# A nanobody against arsenate reductase

The surface this nanobody covers is a stretch of helix and several nearby loops, rich in arginine and lysine, on arsenate reductase from Chitinibacteraceae.

Target sequence: MKLLHNPRCSKSREALAVLIAKGFQPEIIDYLAHPLDEAAIRALLTQLGAAPIALVRTKEALWLEQFAQASLDNDAIIAALAAHPKLIERPILIHQNRAAIGRPIENILTLLDTPV

Starting nanobody: QVQLQESGGGLVQAGGSLRLSCAASERISSLYAMGWFRQGPGKEREFAAAIDGYDGSTYYADSVKGRFTISRDNDKNTVYLQMNSLKPDDTAVYYCAAFFWDEDEEFPKPRDVAYWGQGTQVTVSS

Backbone model:
Amino acid sequence: MKLLHNPRCSKSREALAVLIAKGFQPEIIDYLAHPLDEAAIRALLTQLGAAPIALVRTKEALWLEQFAQASLDNDAIIAALAAHPKLIERPILIHQNRAAIGRPIENILTLLDTPV
Amino acid sequence: QVQLQESGGGLVQAGGSLRLSCAASERISSLYAMGWFRQGPGKEREFAAAIDGYDGSTYYADSVKGRFTISRDNDKNTVYLQMNSLKPDDTAVYYCAAFFWDEDEEFPKPRDVAYWGQGTQVTVSS
Repeated sequence: MKLLHNPRCSKSREALAVLIAKGFQPEIIDYLAHPLDEAAIRALLTQLGAAPIALVRTKEALWLEQFAQASLDNDAIIAALAAHPKLIERPILIHQNRAAIGRPIENILTLLDTPV
Repeated sequence: QVQLQESGGGLVQAGGSLRLSCAASERISSLYAMGWFRQGPGKEREFAAAIDGYDGSTYYADSVKGRFTISRDNDKNTVYLQMNSLKPDDTAVYYCAAFFWDEDEEFPKPRDVAYWGQGTQVTVSS
């Protein structure tokens, strides 16, 4: 299992704490230091079952200043996420070819409890 | 299971000071924020102060800014609240808490708390 994690984010630390408490050792994906390319973002969106806008931290100043005023299609949103990894919402658990955004944390708990 | 135990409460005159301590039963990981909530007579439990476990950043409710200082001793698994210039309105049960918090919210809420202490009474007389 893999966790997209930002240690400066309390909700991201919550996801890690929950996984450790349940006896898991997730691979930590430092997506800020090693950005996802567009292909990786598309794969993640498929695992999430989500539209690209659902991955965006829409309150981020960069988004509000450079992207929120434009009418962006899905391809443009994916390109923005690849170019600016800080726009990607976190935490994200990837487990058994499915993913969940841990906002709220119950999404991660549901993913862990879902039979494959 | 983490257990949190407060100490340092008591009776103090207005303008006085108290230092609260919160000891954890085991090492609290740097994943948690630690802090204090308080409940005054007939009031709901409200946020007072927090210290982040990752970078040690501190946060205060407006009602206590400049008067209260939160600090942490990781070696002792203890969080402190130095309360200066106390007012009768500071009279409350003070609860130590360990929690996670959404950065998009202004203050942590009681529902964010993973572990509560038992509470310690602070009474400020006029």

Numbering runs sequentially along each chain and follows no antibody scheme. The target's helix presents Ser10, Lys11, Arg13, Glu14, Leu16 and Ala17, while its loops supply Pro7, Arg8, Cys9, Arg57, Lys59, Glu89, Arg90 and Arg103. The nanobody meets them with its three binding loops, CDR1, CDR2 and CDR3.

All structures here are models, so every effect on binding is computed rather than measured. Each mutant is built from and compared with the current lead, initially the starting nanobody, and every change is on the binder.

## The charged surface and its margins

What does Asp102Leu do in CDR3?

Prediction: Affinity falls sharply. Asp102 lies against the target's Lys11 and forms a salt bridge with its Arg103, whereas the leucine mutant cannot be placed reliably on the target. Leucine is similar in size but uncharged, which suggests that this positive spot favors a carboxylate.

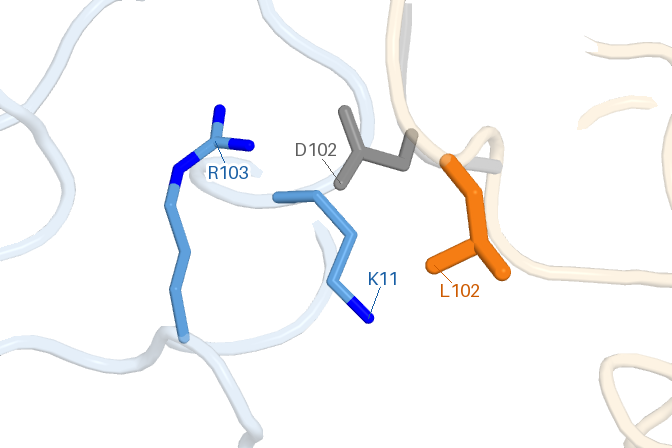
Asp102Leu laid onto the earlier pose near the target's Lys11 and Arg103, with the old side chain gray, the new one orange and target residues blue. Throughout, dashed lines are the polar contacts of just the one model drawn; the text follows the consensus of the predictions, so the two can differ.

How does the binder respond to Tyr54Ala in CDR2?

Prediction: Its affinity falls. The tyrosine ring rests against the target's Pro7, Arg8 and Arg13, but alanine reaches only Arg13. A broad ring can cover proline and the hydrocarbon portions of arginine, and losing that coverage probably explains the drop.

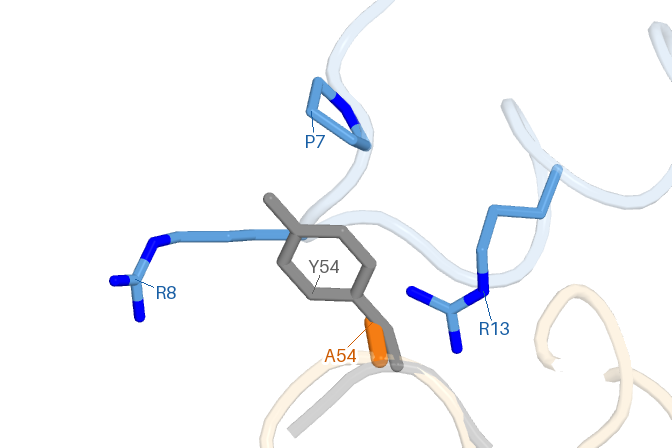
Tyr54Ala beside the target's Pro7, Arg8 and Arg13.

What follows from Leu31Asp in CDR1 together with Glu103Asp in CDR3?

Prediction: The pair lowers affinity. Asp31 keeps leucine's backbone hydrogen bond and contact with the target's Arg13 but gives up Leu16 and Ala17, and the binder's Phe100 also loses Ala17. The shorter Asp103 preserves the salt bridges to the target's Arg57, Arg90 and Arg103. The binder's Asp104 even gains a backbone hydrogen bond to Lys59 and a salt bridge to Arg103. Lost nonpolar contact is a plausible cause, though neither change is tested alone.

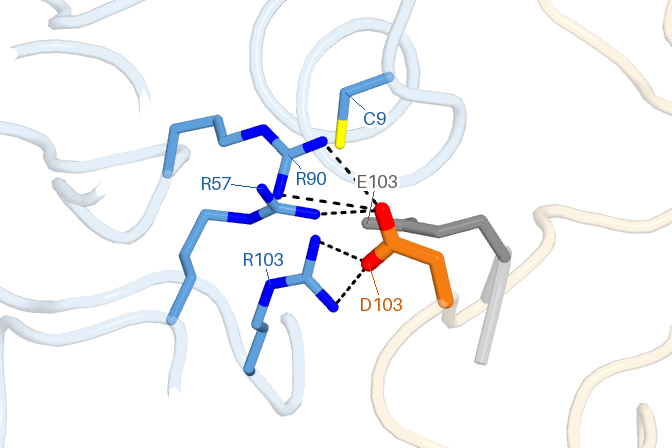
Glu103Asp among the target's Cys9, Arg57, Arg90 and Arg103.

What happens when CDR3 takes both Asp104Tyr and Asp112Ser?

Prediction: Affinity rises, and this mutant becomes the current lead. Asp104 only grazes the target's Lys59, whereas tyrosine hydrogen-bonds to Arg57 and Glu89 and lies against Glu89 and Arg103. A ring with a hydroxyl seems well suited to this mixture of charges. Position 112 has no lasting target contact before or after, so tyrosine is the likelier contributor, but the changes are not separated.

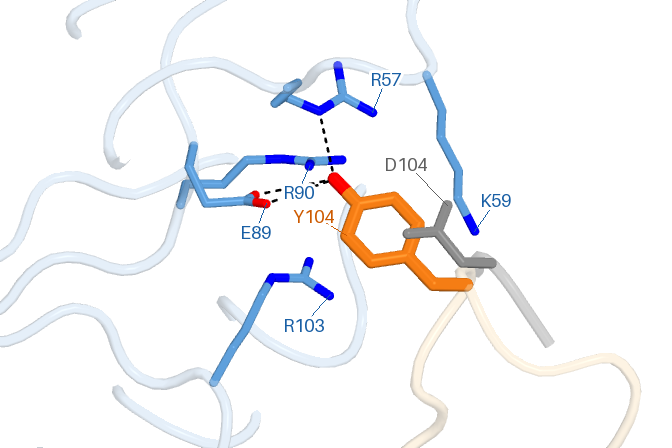
Asp104Tyr with the target's Arg57, Lys59, Glu89, Arg90 and Arg103.

## Around the target's Ser10

What is the effect of Ala33Phe in CDR1?

Prediction: This change raises affinity and joins Asp104Tyr and Asp112Ser in the current lead. Alanine makes no persistent contact with the target, while phenylalanine reaches Ser10. The larger side chain probably fills space left open beside the helix.

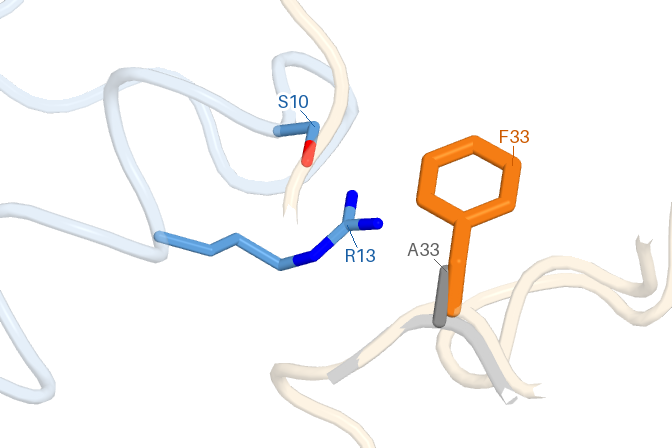
Ala33Phe near the target's Ser10 and Arg13.

How does CDR3 fare with Trp101Phe and Tyr104Asp?

Prediction: Affinity falls. Phe101 retains tryptophan's hydrogen bond to the target's Ser10, which involves the backbone. Asp104 forms a salt bridge with the target's Arg103, but it loses tyrosine's hydrogen bonds and ring contacts and brings a negative charge close to Glu89. That repulsion may offset the new bridge, although the smaller ring at 101 could also contribute.

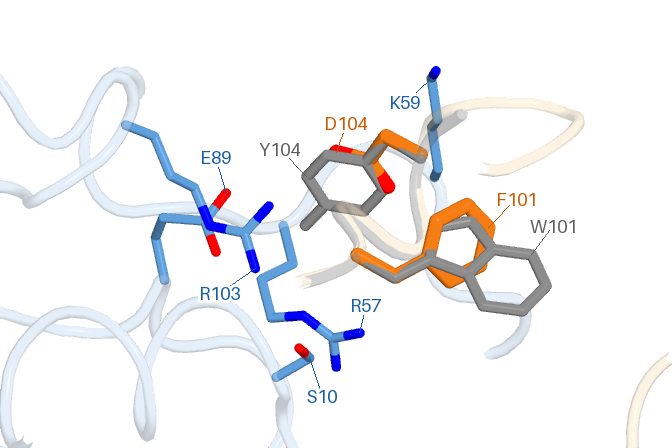
Tyr104Asp and Trp101Phe with the target's Ser10, Arg57, Lys59, Glu89 and Arg103.

## Along the helix and its flanking loops

What comes of combining Tyr54Met with Asp102Thr?

Prediction: There is a steep fall in affinity, and the model finds no dependable binding position. Flexible methionine replaces the ring over the target's Pro7, Arg8 and Arg13, while neutral threonine removes the charge that pairs with its Arg103. Either could hurt, and their shares are unknown.

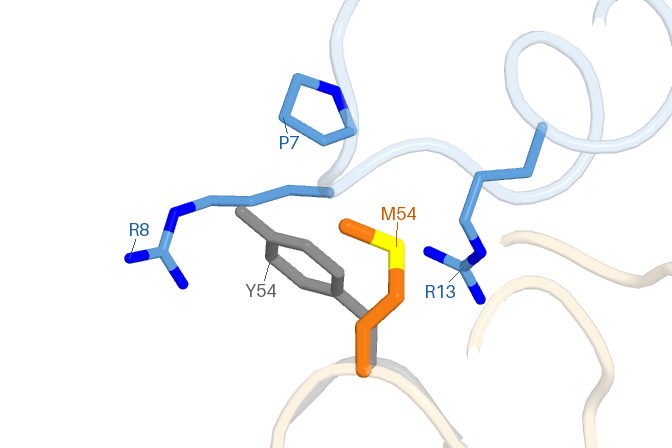
Tyr54Met laid onto the earlier pose beside the target's Pro7, Arg8 and Arg13.

What about Asp52Val in CDR2 alongside Phe100Trp in CDR3?

Prediction: Affinity falls far below that of the current lead, leaving the mutant's placement uncertain. Asp52 forms a salt bridge with the target's Arg13, which valine cannot do. Phe100 sits against the target's Arg13, Glu14 and Ala17, where tryptophan may be too bulky. The result cannot distinguish lost charge from crowding.

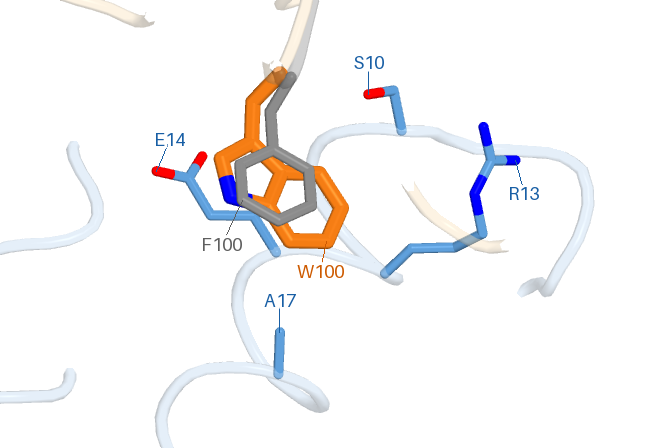
Phe100Trp laid onto the earlier pose near the target's Ser10, Arg13, Glu14 and Ala17.

How do the neighboring changes Phe100Ile and Trp101Phe affect binding?

Prediction: Together they lower affinity sharply. Isoleucine merely brushes the target's Ser10, Lys11 and Glu14, in place of the ring's close fit along the helix. Phe101 keeps the backbone hydrogen bond to Ser10. The binder's Leu31 loses its backbone hydrogen bond to Arg13 and now touches Glu14, while its Tyr104 gains a backbone hydrogen bond to Lys59. These shifts suggest that the binder sits differently.

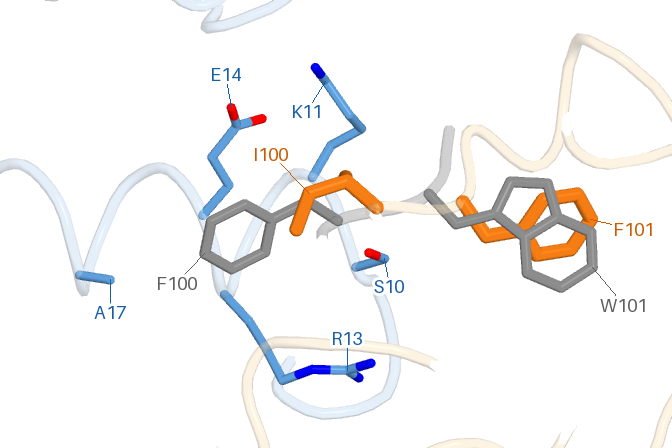
Phe100Ile and Trp101Phe by the target's Ser10, Lys11, Arg13, Glu14 and Ala17.

What do Leu31Val and Asp52Leu do as a pair?

Prediction: Affinity drops steeply, with no trustworthy arrangement of the complex. In the current lead, Leu31 touches the target's Arg13 and Ala17 and makes a backbone hydrogen bond to Arg13, while Asp52 pairs with that arginine's charge. Valine has less reach and leucine has no charge, so both changes may weaken the hold on Arg13.

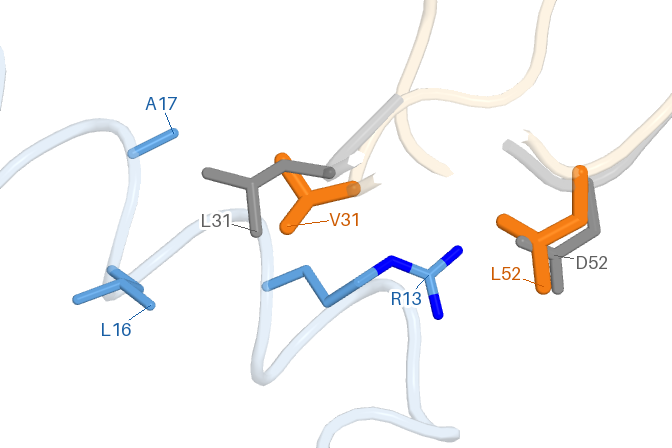
Leu31Val and Asp52Leu laid onto the earlier pose near the target's Arg13, Leu16 and Ala17.

What does Phe100Ile do alone?

Prediction: It is enough to make affinity fall sharply. Of phenylalanine's partners on the target, isoleucine keeps Glu14 and loses Arg13 and Ala17. A new backbone hydrogen bond from the binder's Ser30 to Arg13 does not compensate. Both side chains are hydrophobic, so the ring's flat shape and reach appear to matter.

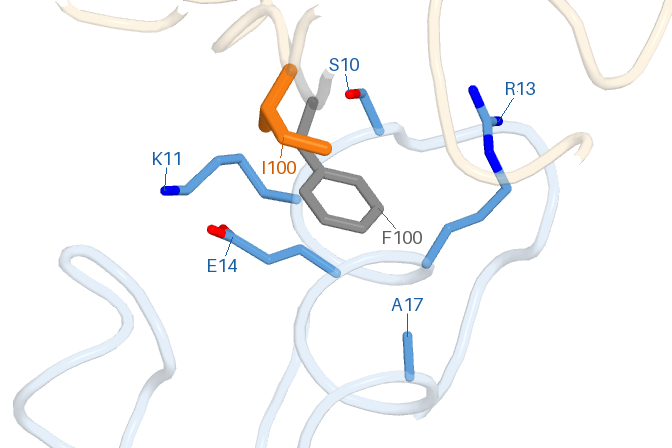
Phe100Ile against the target's Ser10, Lys11, Arg13, Glu14 and Ala17.

Where does Ser30Ala with Tyr54Phe leave the design?

Prediction: Affinity stays about the same, and the current lead is kept. Position 30 in CDR1 only skims the target's Arg13 as either serine or alanine. Phe54 covers Pro7, Arg8 and Arg13 just as tyrosine does. Given the fall with alanine at 54, the ring seems to matter more than its hydroxyl.

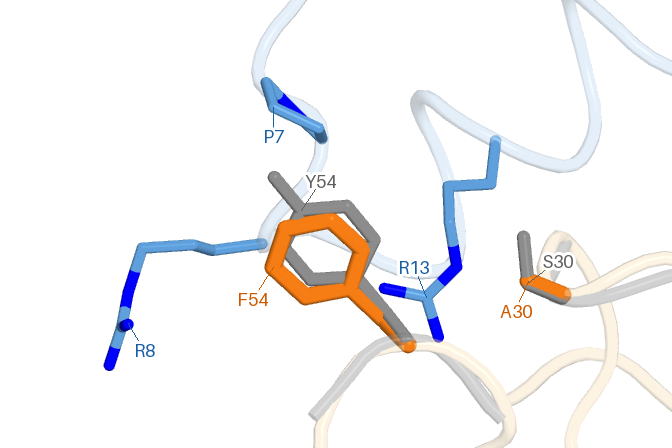
Tyr54Phe and Ser30Ala with the target's Pro7, Arg8 and Arg13.

How does Asp102Trp play out?

Prediction: Affinity falls a long way. Tryptophan keeps contact with the target's Lys11 and adds a hydrogen bond to Glu14, but the salt bridge to Arg103 disappears. The binder's Phe33 also loses Ser10, and its Tyr54 and Phe100 lose contact with Arg13. Besides removing the charge, the large ring may displace other parts of the binder.

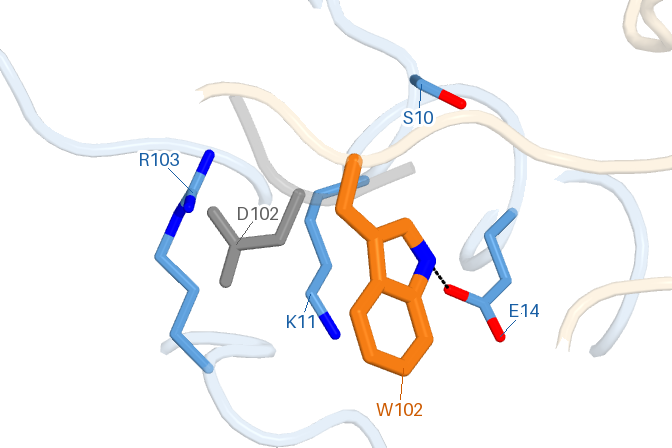
Asp102Trp near the target's Ser10, Lys11, Glu14 and Arg103.

What is the result of Ser30Gln?

Prediction: Affinity is essentially unchanged, and the change is not carried forward. Despite its length, glutamine makes only the same glancing contact with the target's Arg13 as serine. This position appears to lie at the rim of the interface.

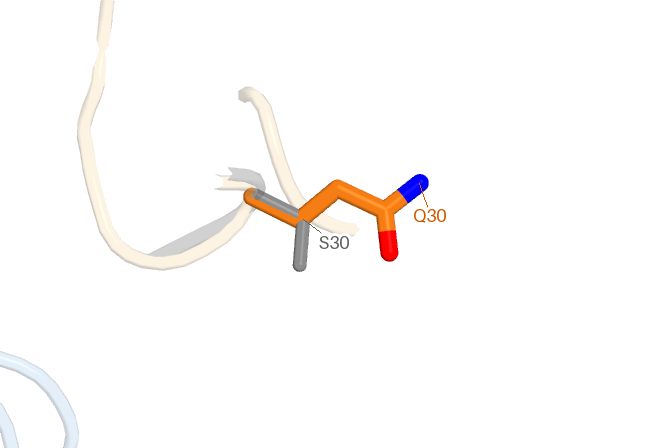
Ser30Gln, with no target residue close enough to be drawn.

## CDR3 between the helix and the arginine cluster

How does the interface respond to Asp102Tyr?

Prediction: A large fall in affinity follows. Tyrosine lies against the target's Ser10 and Lys11 and hydrogen-bonds to Glu14, but it cannot replace aspartate's salt bridge. The binder's Glu103 also loses its bridge to the target's Arg103, Leu31 its backbone hydrogen bond to Arg13, and Phe33 its contact with Ser10. Leucine, tryptophan and tyrosine differ in shape yet all fare poorly here, pointing to the missing charge as a shared cause.

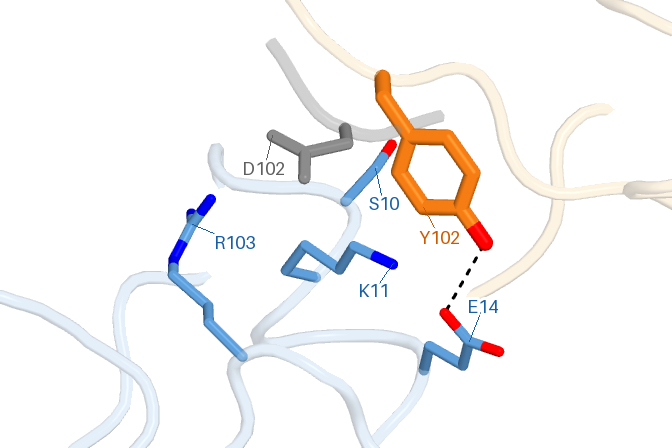
Asp102Tyr beside the target's Ser10, Lys11, Glu14 and Arg103.

What happens with Phe100Leu and Asp102Thr together?

Prediction: Affinity falls sharply, and the model cannot settle on a binding position. The mutant lacks both the ring against the target's Arg13, Glu14 and Ala17 and the carboxylate facing its Arg103. This agrees with the single changes at these positions, though it does not show what leucine or threonine would do alone.

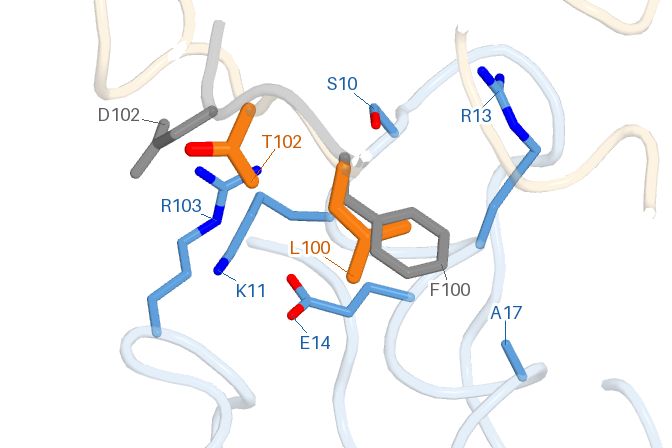
Phe100Leu and Asp102Thr laid onto the earlier pose near the target's Lys11, Arg13, Glu14, Ala17 and Arg103.

What is the outcome of pairing Phe100Ile with Tyr104Asp?

Prediction: The pair lowers affinity greatly and leaves no credible bound arrangement. It removes the ring on the target's helix and the tyrosine that engages its Arg57, Glu89 and Arg103. Because Phe100Ile alone already causes a large predicted fall, the added cost of Tyr104Asp is unclear.

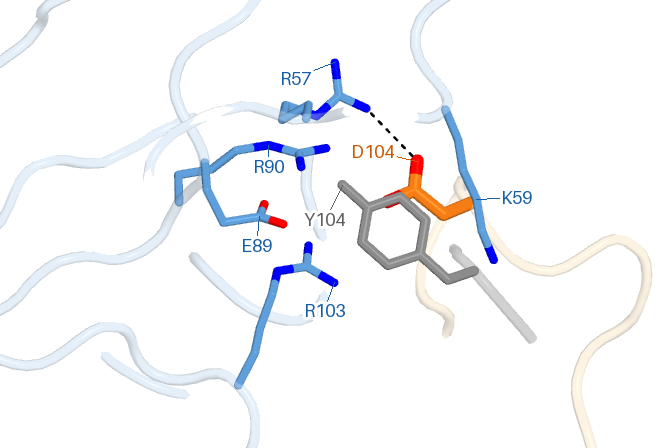
Tyr104Asp near the target's Arg57, Lys59, Glu89, Arg90 and Arg103.

## The whole interface

The best design overall carries Ala33Phe, Asp104Tyr and Asp112Ser. Its predicted affinity is far above that of the starting nanobody, and its interface is modeled with confidence. That model also shows a salt bridge between the binder's unchanged Asp55 and the target's Arg8.

Final nanobody: QVQLQESGGGLVQAGGSLRLSCAASERISSLYFMGWFRQGPGKEREFAAAIDGYDGSTYYADSVKGRFTISRDNDKNTVYLQMNSLKPDDTAVYYCAAFFWDEYEEFPKPRSVAYWGQGTQVTVSS

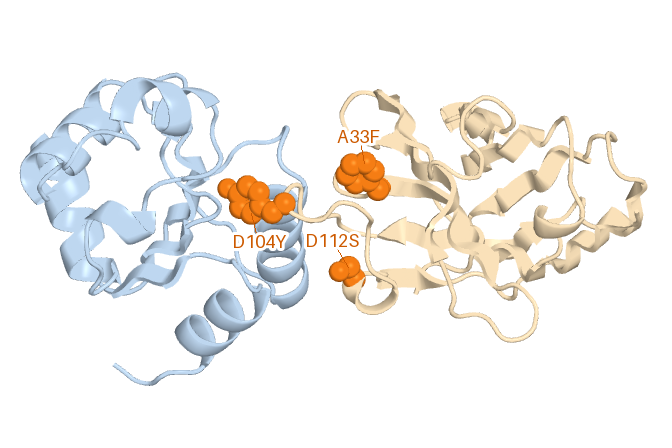
The whole final complex, with the target pale blue, the binder pale orange and side chains that differ from the start as orange spheres.

The predictions favor acidic side chains placed directly against the target's arginines. The clearest case is the binder's Asp102, facing the target's Arg103. The binder's Glu103 bridges Arg57, Arg90 and Arg103, and its Asp52 pairs with Arg13, although neither is changed in isolation.

They also favor rings at particular binder positions: phenylalanine at 100 along the helix, phenylalanine at 33 against Ser10, tyrosine or phenylalanine at 54 over Pro7, Arg8 and Arg13, and probably tyrosine at 104 between Arg57 and Glu89. The binder's Leu31 supplies nonpolar contact and a backbone hydrogen bond. Position 101 keeps its backbone bond with either ring tried, and position 30 appears tolerant.

The changes to avoid, on these predictions, are neutralizing the binder's Asp102, trading its Phe100 for a branched side chain and trimming away its ring at 54. Extra negative charge also looks unhelpful at 31, near the target's Leu16 and Ala17, and at 104, near its Glu89, despite the positive character of the surface as a whole.